# Designing a minibinder against an acidic loop of a PF04368 family protein

The site on this bacterial PF04368 family protein posed a mixed chemical problem. Much of it was a loop in which acidic side chains and exposed backbone surrounded a phenylalanine. A binder had to cover that ring while compensating nearby polar groups for the water they lost.

Target sequence: MRTNFDTLKALALYSVNSLKQGGVIEFDIADREALIDAMATEYGVCFATDEDIRDQAIEEVEDKMGLDSLTEDITESEMFNHARKEIIKSFSGENIGGLYLVESLHQIANRMAEFLLNCELIEDVFGSDEDIHSFLVQSIRQFNPKRN

Starting minibinder, 94 residues: PSMREILRISLERMAEGGEERVRGYQMFLDAIRTYLMATKLSKKERREYFNKFQRVADLFIYRLEREPELKEKQIEKAYKKGVELLEEVEEKDQ

Predicted structure:
């Protein structure tokens, strides 16, 4: 899966810092960058960037027309814009910092909680399933890439 | 200070109310996390015991809010439960 790593990595960095500060995770500081990268990769399944949506819309138009690529045709442009809008409608409708949620925030939090519990880079995870889920939901909603 | 001393001090701070309740709760959980991280228990076991200790503190605060006049009784009950958990961890850490 191709991702715009800048935004996904920023979300992962924010998440790692928030989880560590909240006492939810503990890890060796030497593994911090590897953990951020692993978390960003996992987030890549949870979100679609504008670039991902564009690439998918181009592919759908090319499949319907049997063409190699989009060109200057206004009809192709109209087909592209329609495909793009339909792809965005298929998501949960939430957008966080240019990231479209591919599934509900609840489902994303469940996926990330399971990631944390099974991640070998994390030495400890503390808290109940409910507490970890709530912390993740709140952390993702609070993410603002403009503030960094 | 020993874990038993830290348990008692943190419970007493929680019983003072206000900001001391928050500070005592944080002291309690921080100490438990640090203690469990130093054991030979598995990642899963350390999480399970952390949750048990947190439940002791949560129930203690709940009871204090309902029956504050029984403060000393509530402290001793929570302390005894905390010590029981410490003894379980110590035995498994063998």
């Amino acid at each position: 899966m191709r991702t715009n790593f800048d935004t996904l990595k920023a979300l992962a960095l924010y998440s790692v810092n928030s989880l560590k500060q909240g006492g939810v995770i503990e890890f060796d500081i030497a593994d911090r960058e590897a953990l951020i990268d692993a978390m960003a990769t996992e987030y890549g399944v949870c979100f679609a960037t504008d670039e991902d949506i564009r690439d998918q819309a181009i592919e759908e138009v090319e499949d319907k027309m049997g063409l190699d690529s989009l060109t200057e045709d206004i009809t192709e442009s109209e087909m592209f814009n329609h495909a793009r809008k339909e792809i965005i409608k298929s998501f949960s409708g939430e957008n966080i910092g240019g990231l479209y949620l591919v599934e509900s925030l609840h489902q994303i939090a469940n996926r990330m909680a399971e990631f944390l519990l099974n991640c070998e880079l994390i030495e400890d995870v503390f808290g109940s399933d409910e507490d970890i889920h709530s912390f993740l939901v709140q952390s993702i909603r609070q993410f603002n890439p403009k503030r960094n | 200070p020993s874990m038993r001393e830290i348990l008692r001090i943190s419970l007493e701070r929680m019983a003072e109310g206000g900001e001391e309740r928050v500070r005592g709760y944080q002291m309690f959980l921080d100490a438990i996390r640090t203690y469990l991280m130093a054991t030979k228990l598995s990642k899963k076991e350390r999480r399970e015991y952390f949750n048990k200790f947190q439940r002791v503190a949560d129930l203690f605060i709940y009871r204090l809010e309902r029956e504050p006049e029984l403060k000393e009784k509530q402290i001793e009950k929570a302390y005894k439960k905390g010590v029981e958990l410490l003894e379980e961890v110590e035995e498994k850490d063998q």

All structures and binding effects were computed with a model, not measured.

The binder met the target through Arg33 and Met37 on helix 2 and Lys43, Arg46, Arg47, Phe50 and Asn51 on helix 3. Each candidate was made from the working design, meaning the best so far, and compared with it. Substitutions were carried forward only when the candidate did better.

## Arg33Tyr/Phe50Leu

Binder Arg33 and Phe50 both lay against target Phe126, and touched target Gly23 and Gly127, respectively. Our model estimated that Arg33Tyr/Phe50Leu greatly diminished binding. No reliable pose emerged, possibly because two supports for the target's ring changed together.

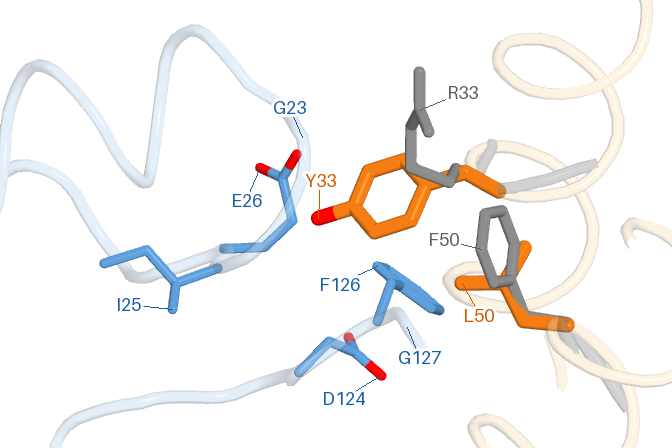
Arg33Tyr/Phe50Leu overlaid on the earlier pose, with old side chains gray, new ones orange and target residues, including Gly23, Phe126 and Gly127, blue. Here and below, any dashes link polar atoms that lie close in one sampled model; the description keeps to bonds found in a majority of the models.

## Arg33Val/Lys43His

Binder Arg33 covered target Gly23 and Phe126, while Lys43 hydrogen-bonded to the target backbone at Cys119 and Ile122. Compared with the working design, Arg33Val/Lys43His produced much looser predicted binding. The binder could not be placed with confidence, and both replacements may have lacked the necessary reach.

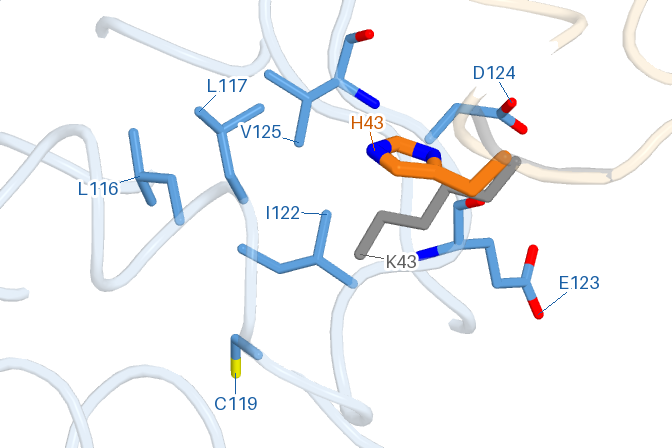
Lys43His overlaid on the earlier pose near target Cys119, Ile122 and Glu123.

## Arg46Glu/Phe50Leu/Asn51Leu

Binder Arg46 formed a salt bridge with target Asp124, Phe50 met target Phe126, and Asn51 hydrogen-bonded to the target backbone at Gly127. With Arg46Glu/Phe50Leu/Asn51Leu, predicted binding went down sharply. The pose was uncertain. Repulsion between the new glutamate and the acidic loop was plausible, but no single substitution could be blamed.

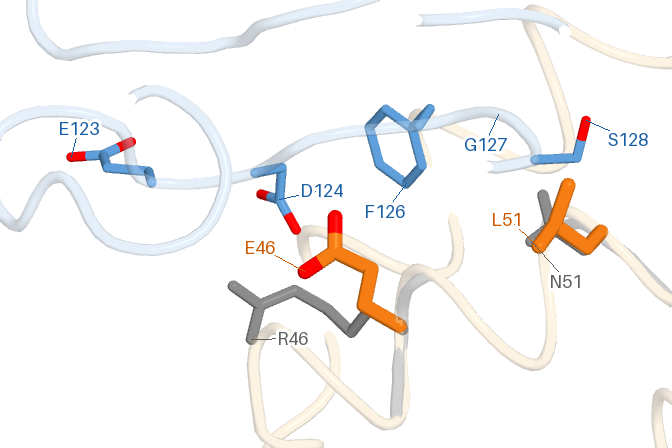
Arg46Glu/Asn51Leu superimposed on the earlier pose beside target Asp124 and Gly127.

## Arg33Tyr/Arg46Val/Arg47Gln

Binder Arg33 touched target Phe126, while Arg46 and Arg47 paired with target Asp124 and Asp129, respectively. In the model, Arg33Tyr/Arg46Val/Arg47Gln strongly disfavored complex formation. No dependable contacts could be read, but losing three positive charges probably weakened attraction to this acidic surface.

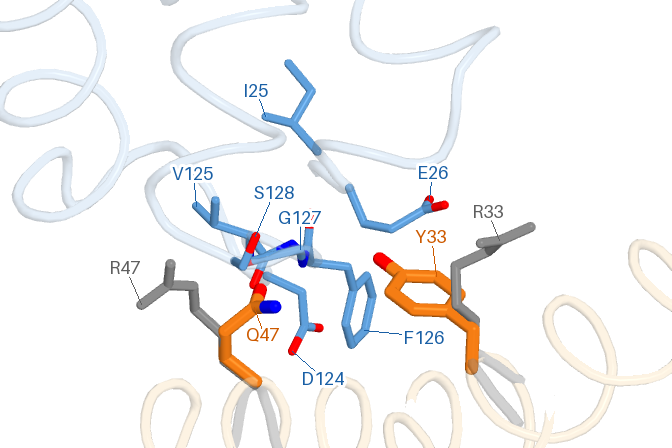
Arg33Tyr/Arg47Gln overlaid on the earlier pose near target Glu26, Val125 and Phe126.

## Arg33Met/Phe50Ile

Arg33Met/Phe50Ile put nonaromatic hydrophobic residues at two binder positions that contacted target Phe126. The resulting binder was predicted to engage the target far less tightly than the working design did. Its placement was unresolved, suggesting that hydrophobicity alone could not replace the original shapes and charge.

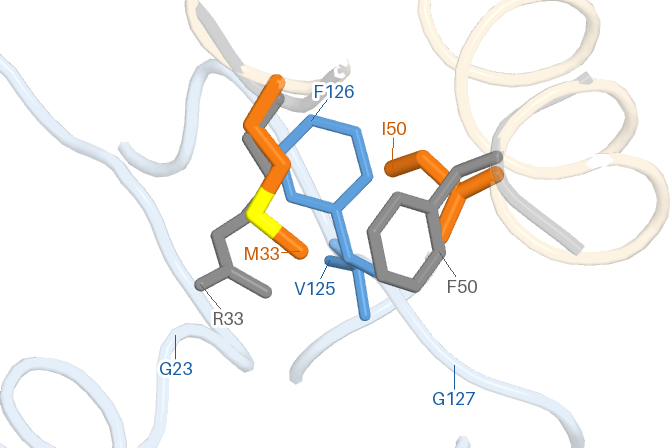
Arg33Met/Phe50Ile mapped onto the earlier pose beside target Gly23 and Phe126.

## Lys43Tyr/Asn51Lys

Both original binder residues hydrogen-bonded to the target backbone, Lys43 at Cys119 and Ile122, and Asn51 at Gly127. Our model estimated that Lys43Tyr/Asn51Lys severely reduced binding. It gave no trustworthy pose. Hydrogen bonds depend on distance and angle, which the replacements may have failed to match.

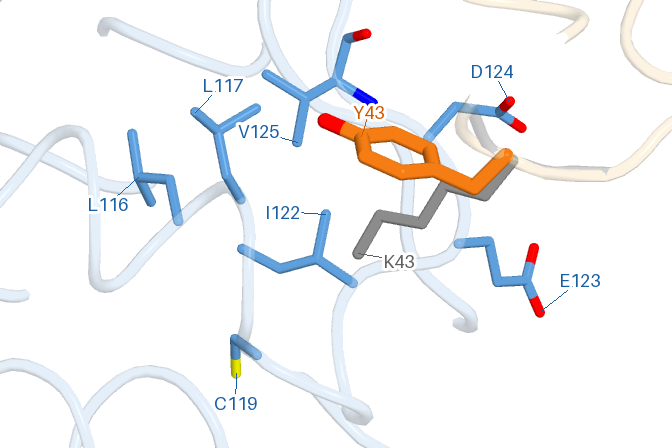
Lys43Tyr overlaid on the earlier pose near target Cys119 and Ile122.

## Arg33Val/Arg46Glu/Gln54Arg

Binder Arg33 rested on target Phe126, Arg46 paired with target Asp124, and Gln54 on helix 3 only grazed target Asp131. Relative to the working design, Arg33Val/Arg46Glu/Gln54Arg gave far looser computed binding. The interface could not be defined. A peripheral arginine apparently could not make up for losing two central ones and adding an acid.

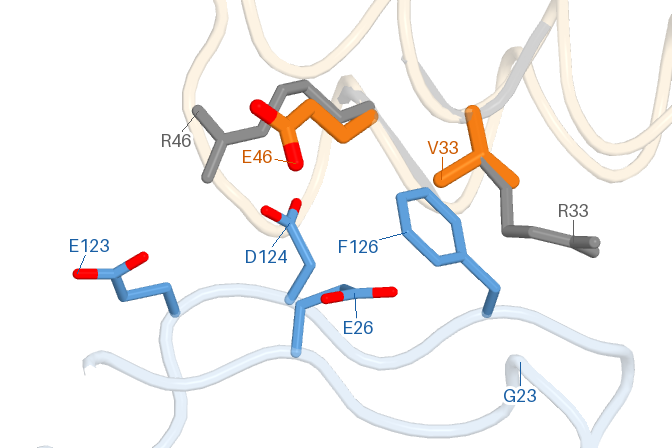
Arg33Val/Arg46Glu superimposed on the earlier pose near target Glu123, Asp124 and Phe126.

## Gln26Lys/Arg47Tyr/Lys52Arg

Binder Arg47 lay along target Leu117 and Val125, hydrogen-bonded to the Gly127 backbone and paired with Asp129. Binder Gln26 (helix 2) and Lys52 (helix 3) had no lasting target contacts. With Gln26Lys/Arg47Tyr/Lys52Arg, predicted binding went down.

Tyr47 kept the packing and hydrogen-bonded to target Asp129, while the other replacements stayed off the interface. Losing the salt bridge and backbone bond probably outweighed new contacts from binder Leu36 and Gln54 to target Phe126 and Asp131, respectively.

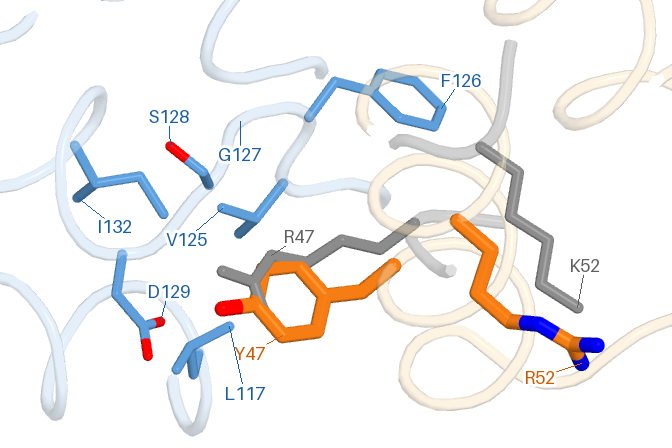
Arg47Tyr/Lys52Arg with target Leu117, Val125 and Asp129.

## Lys43Arg/Phe50Ile

Binder Lys43 bonded to the target backbone at Cys119 and Ile122, and Phe50 covered target Phe126 and Gly127. Lys43Arg/Phe50Ile was predicted to disfavor complex formation heavily. No clear pose was found even though charge was conserved, which pointed to side-chain shape at one or both positions.

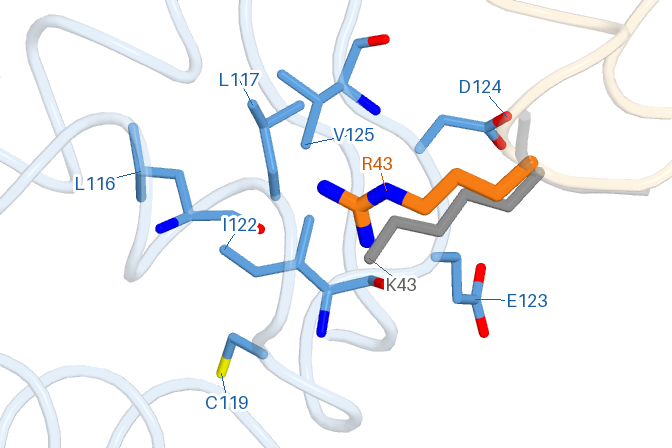
Lys43Arg mapped onto the earlier pose near target Cys119, Ile122 and Asp124.

## Arg46Lys/Arg47Phe

Binder Arg46 and Arg47 paired with target Asp124 and Asp129 and bonded to its backbone at Glu123 and Gly127. The binder bearing Arg46Lys/Arg47Phe was expected to engage the target less tightly than the working design did.

Lys46 kept its salt bridge, and Phe47 nestled against target Leu117, Val125 and Ile132. Both backbone bonds and the Asp129 pairing disappeared, however, and the packing gained here and elsewhere apparently did not repay them.

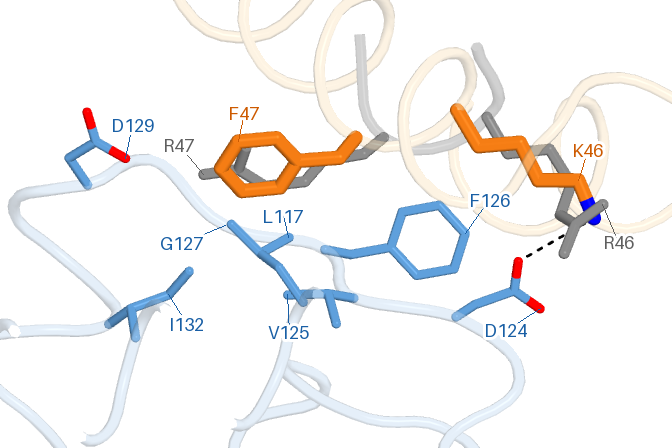
Arg46Lys/Arg47Phe with target Leu117, Asp124, Val125 and Ile132.

## Arg33Trp/Phe50Tyr

Arg33Trp/Phe50Tyr put an indole and a phenol at two binder positions that leaned on target Phe126. Our model estimated that the pair greatly diminished binding. The pose was unreliable, so crowding around the target's ring remained only a possible explanation.

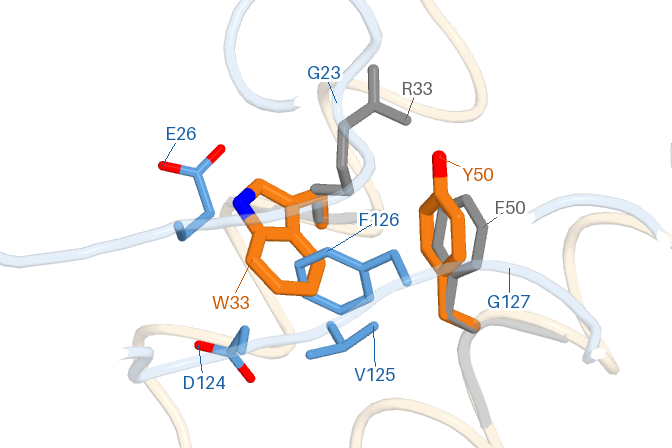
Arg33Trp/Phe50Tyr overlaid on the earlier pose near target Gly23, Phe126 and Gly127.

## Met27Glu/Met37Arg

On binder helix 2, Met37 touched target Glu26 and Phe126, whereas Met27 made no consistent contact. Compared with the working design, Met27Glu/Met37Arg produced tighter predicted binding, and both substitutions were carried forward.

Arg37 preserved the packing and added salt bridges to target Glu123 and Asp124. Like methionine, arginine has a long flexible chain, but it ends in a positive charge. This probably explained the gain, although Glu27, which stayed off the interface, was not tested separately.

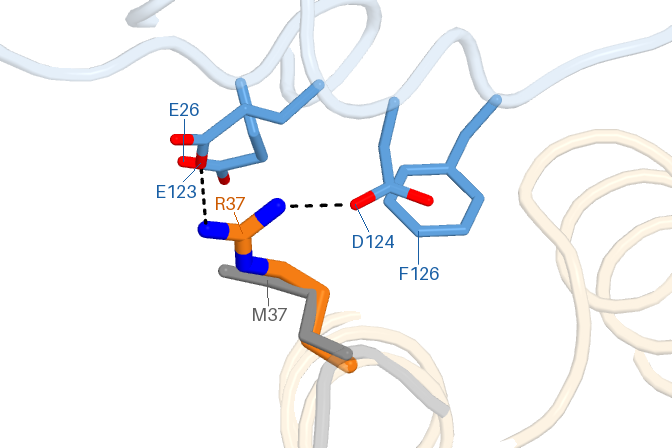
Met37Arg with target Glu26, Glu123, Asp124 and Phe126.

## Glu20Val/Arg47Lys/Glu84Arg

Binder Arg47 contacted target Leu117, Val125, Gly127 and Asp129, while binder Glu20 (helix 2) and Glu84 (helix 4) had no regular target partners. With Glu20Val/Arg47Lys/Glu84Arg, computed binding went down.

Lys47 reproduced arginine's contacts, and the other replacements formed none that lasted. Binder Lys43 gained backbone bonds, but Asn51 let go of target Gly127 and Arg33 of target Gly23. Those indirect losses may have mattered.

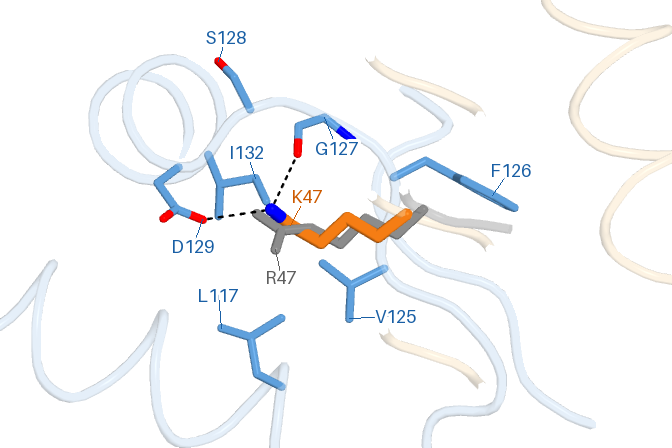
Arg47Lys with target Leu117, Gly127 and Asp129.

## Arg47Lys/Gly82Leu

Arg47Lys/Gly82Leu changed the binder's partner for target Asp129 along with a helix 4 glycine outside the interface. The model suggested that this left complex formation about the same, so the working design was retained.

Lys47 again kept the packing, backbone bond and salt bridge, and Leu82 made no persistent contact. Lysine thus seemed acceptable here, hinting that the previous drop involved Glu20Val or Glu84Arg.

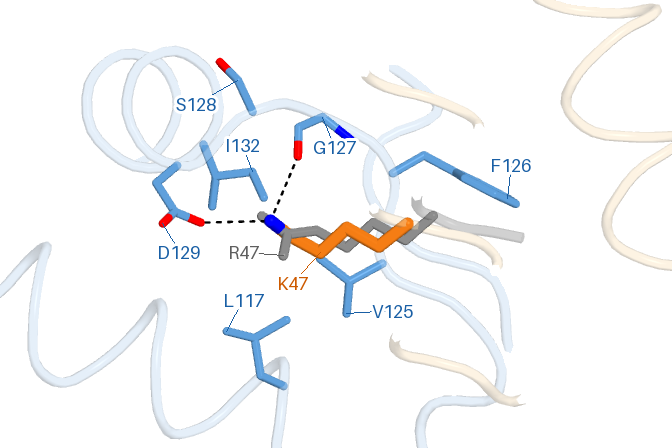
Arg47Lys beside target Val125, Gly127 and Asp129.

## Arg37Glu/Phe50Leu

Binder Arg37 paired with target Glu123 and Asp124 and, like binder Phe50, touched target Phe126. The binder bearing Arg37Glu/Phe50Leu was modelled as engaging the target far less tightly than the working design did. It had no well-defined pose. Charge reversal probably introduced repulsion, perhaps compounded by removal of the aromatic ring.

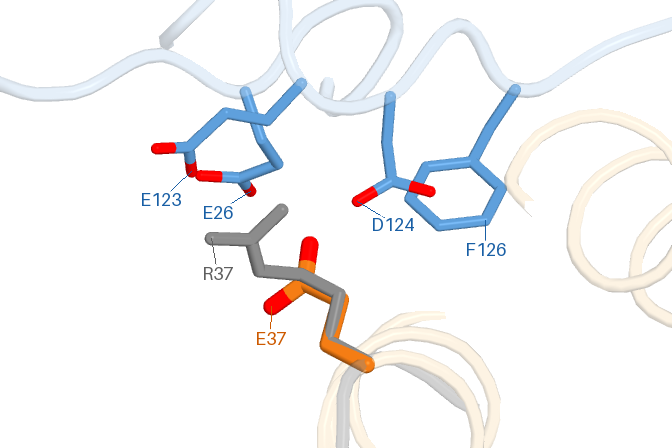
Arg37Glu overlaid on the earlier pose near target Glu26, Glu123 and Asp124.

## Asn51Leu/Val56Thr/Lys71Leu

In the working design, binder Asn51 hydrogen-bonded to the target backbone at Gly127 and Ser128. Binder Val56 (helix 3) and Lys71 (helix 4) had no sustained contacts. Our model estimated that Asn51Leu/Val56Thr/Lys71Leu boosted binding, and all three substitutions were kept.

Leu51 lay against target Gly127 and Ser128, while Thr56 and Leu71 stayed off the interface. Binder Leu36 reached target Phe126, and Phe50 lost touch with target Gly127. Better packing may have offset the lost hydrogen bonds, but the contacts did not settle the cause. The earlier failure of a candidate containing Asn51Leu probably stemmed from Arg46Glu, Phe50Leu or both.

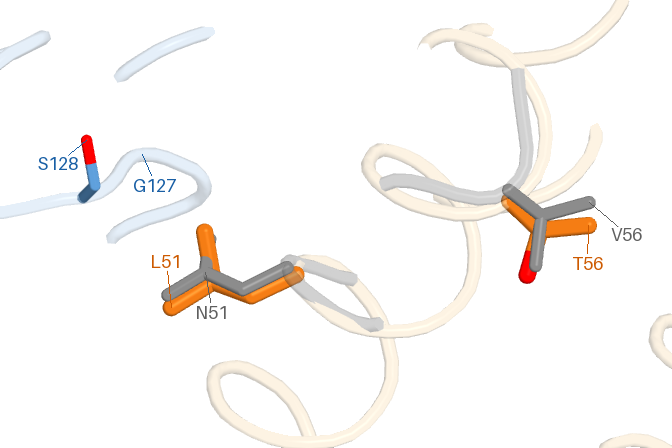
Asn51Leu/Val56Thr with target Gly127 and Ser128.

## The final design and what this target wanted

The best design carried Met27Glu/Met37Arg/Asn51Leu/Val56Thr/Lys71Leu. It was predicted to bind far better than the starting design, with a confidently modelled interface.

Final sequence: PSMREILRISLERMAEGGEERVRGYQEFLDAIRTYLRATKLSKKERREYFLKFQRTADLFIYRLEREPELLEKQIEKAYKKGVELLEEVEEKDQ

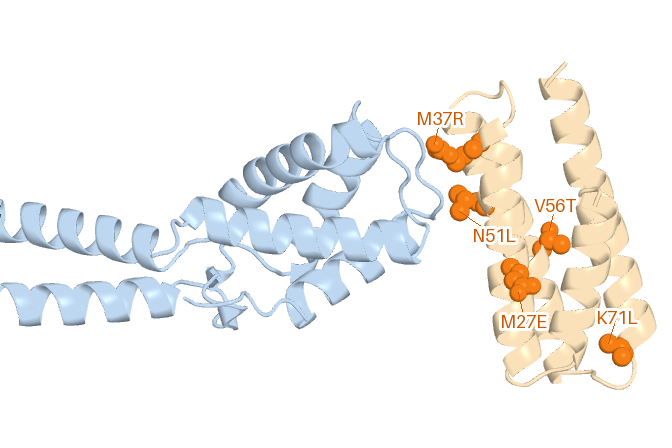
The final complex, with the target pale blue, the binder pale orange and side chains that differ from the start as orange spheres.

The predictions favored long, positive binder side chains along the acidic loop: Arg37 facing target Glu123 and Asp124, Arg46 facing Asp124, and arginine or probably lysine at position 47 facing Asp129. Binder Lys43, Arg46 and Arg47 also supplied hydrogen bonds to the target backbone. Around target Phe126, the favored arrangement used binder Arg33, Leu36, Arg37 and Phe50, with Leu51 covering the adjacent stretch of loop.

The predictions argued against acids at binder positions 37 and 46 and neutral residues at 47. Every candidate that altered Arg33, Lys43 or Phe50 fared far worse, so the computed results favored keeping all three, although none was ever changed alone.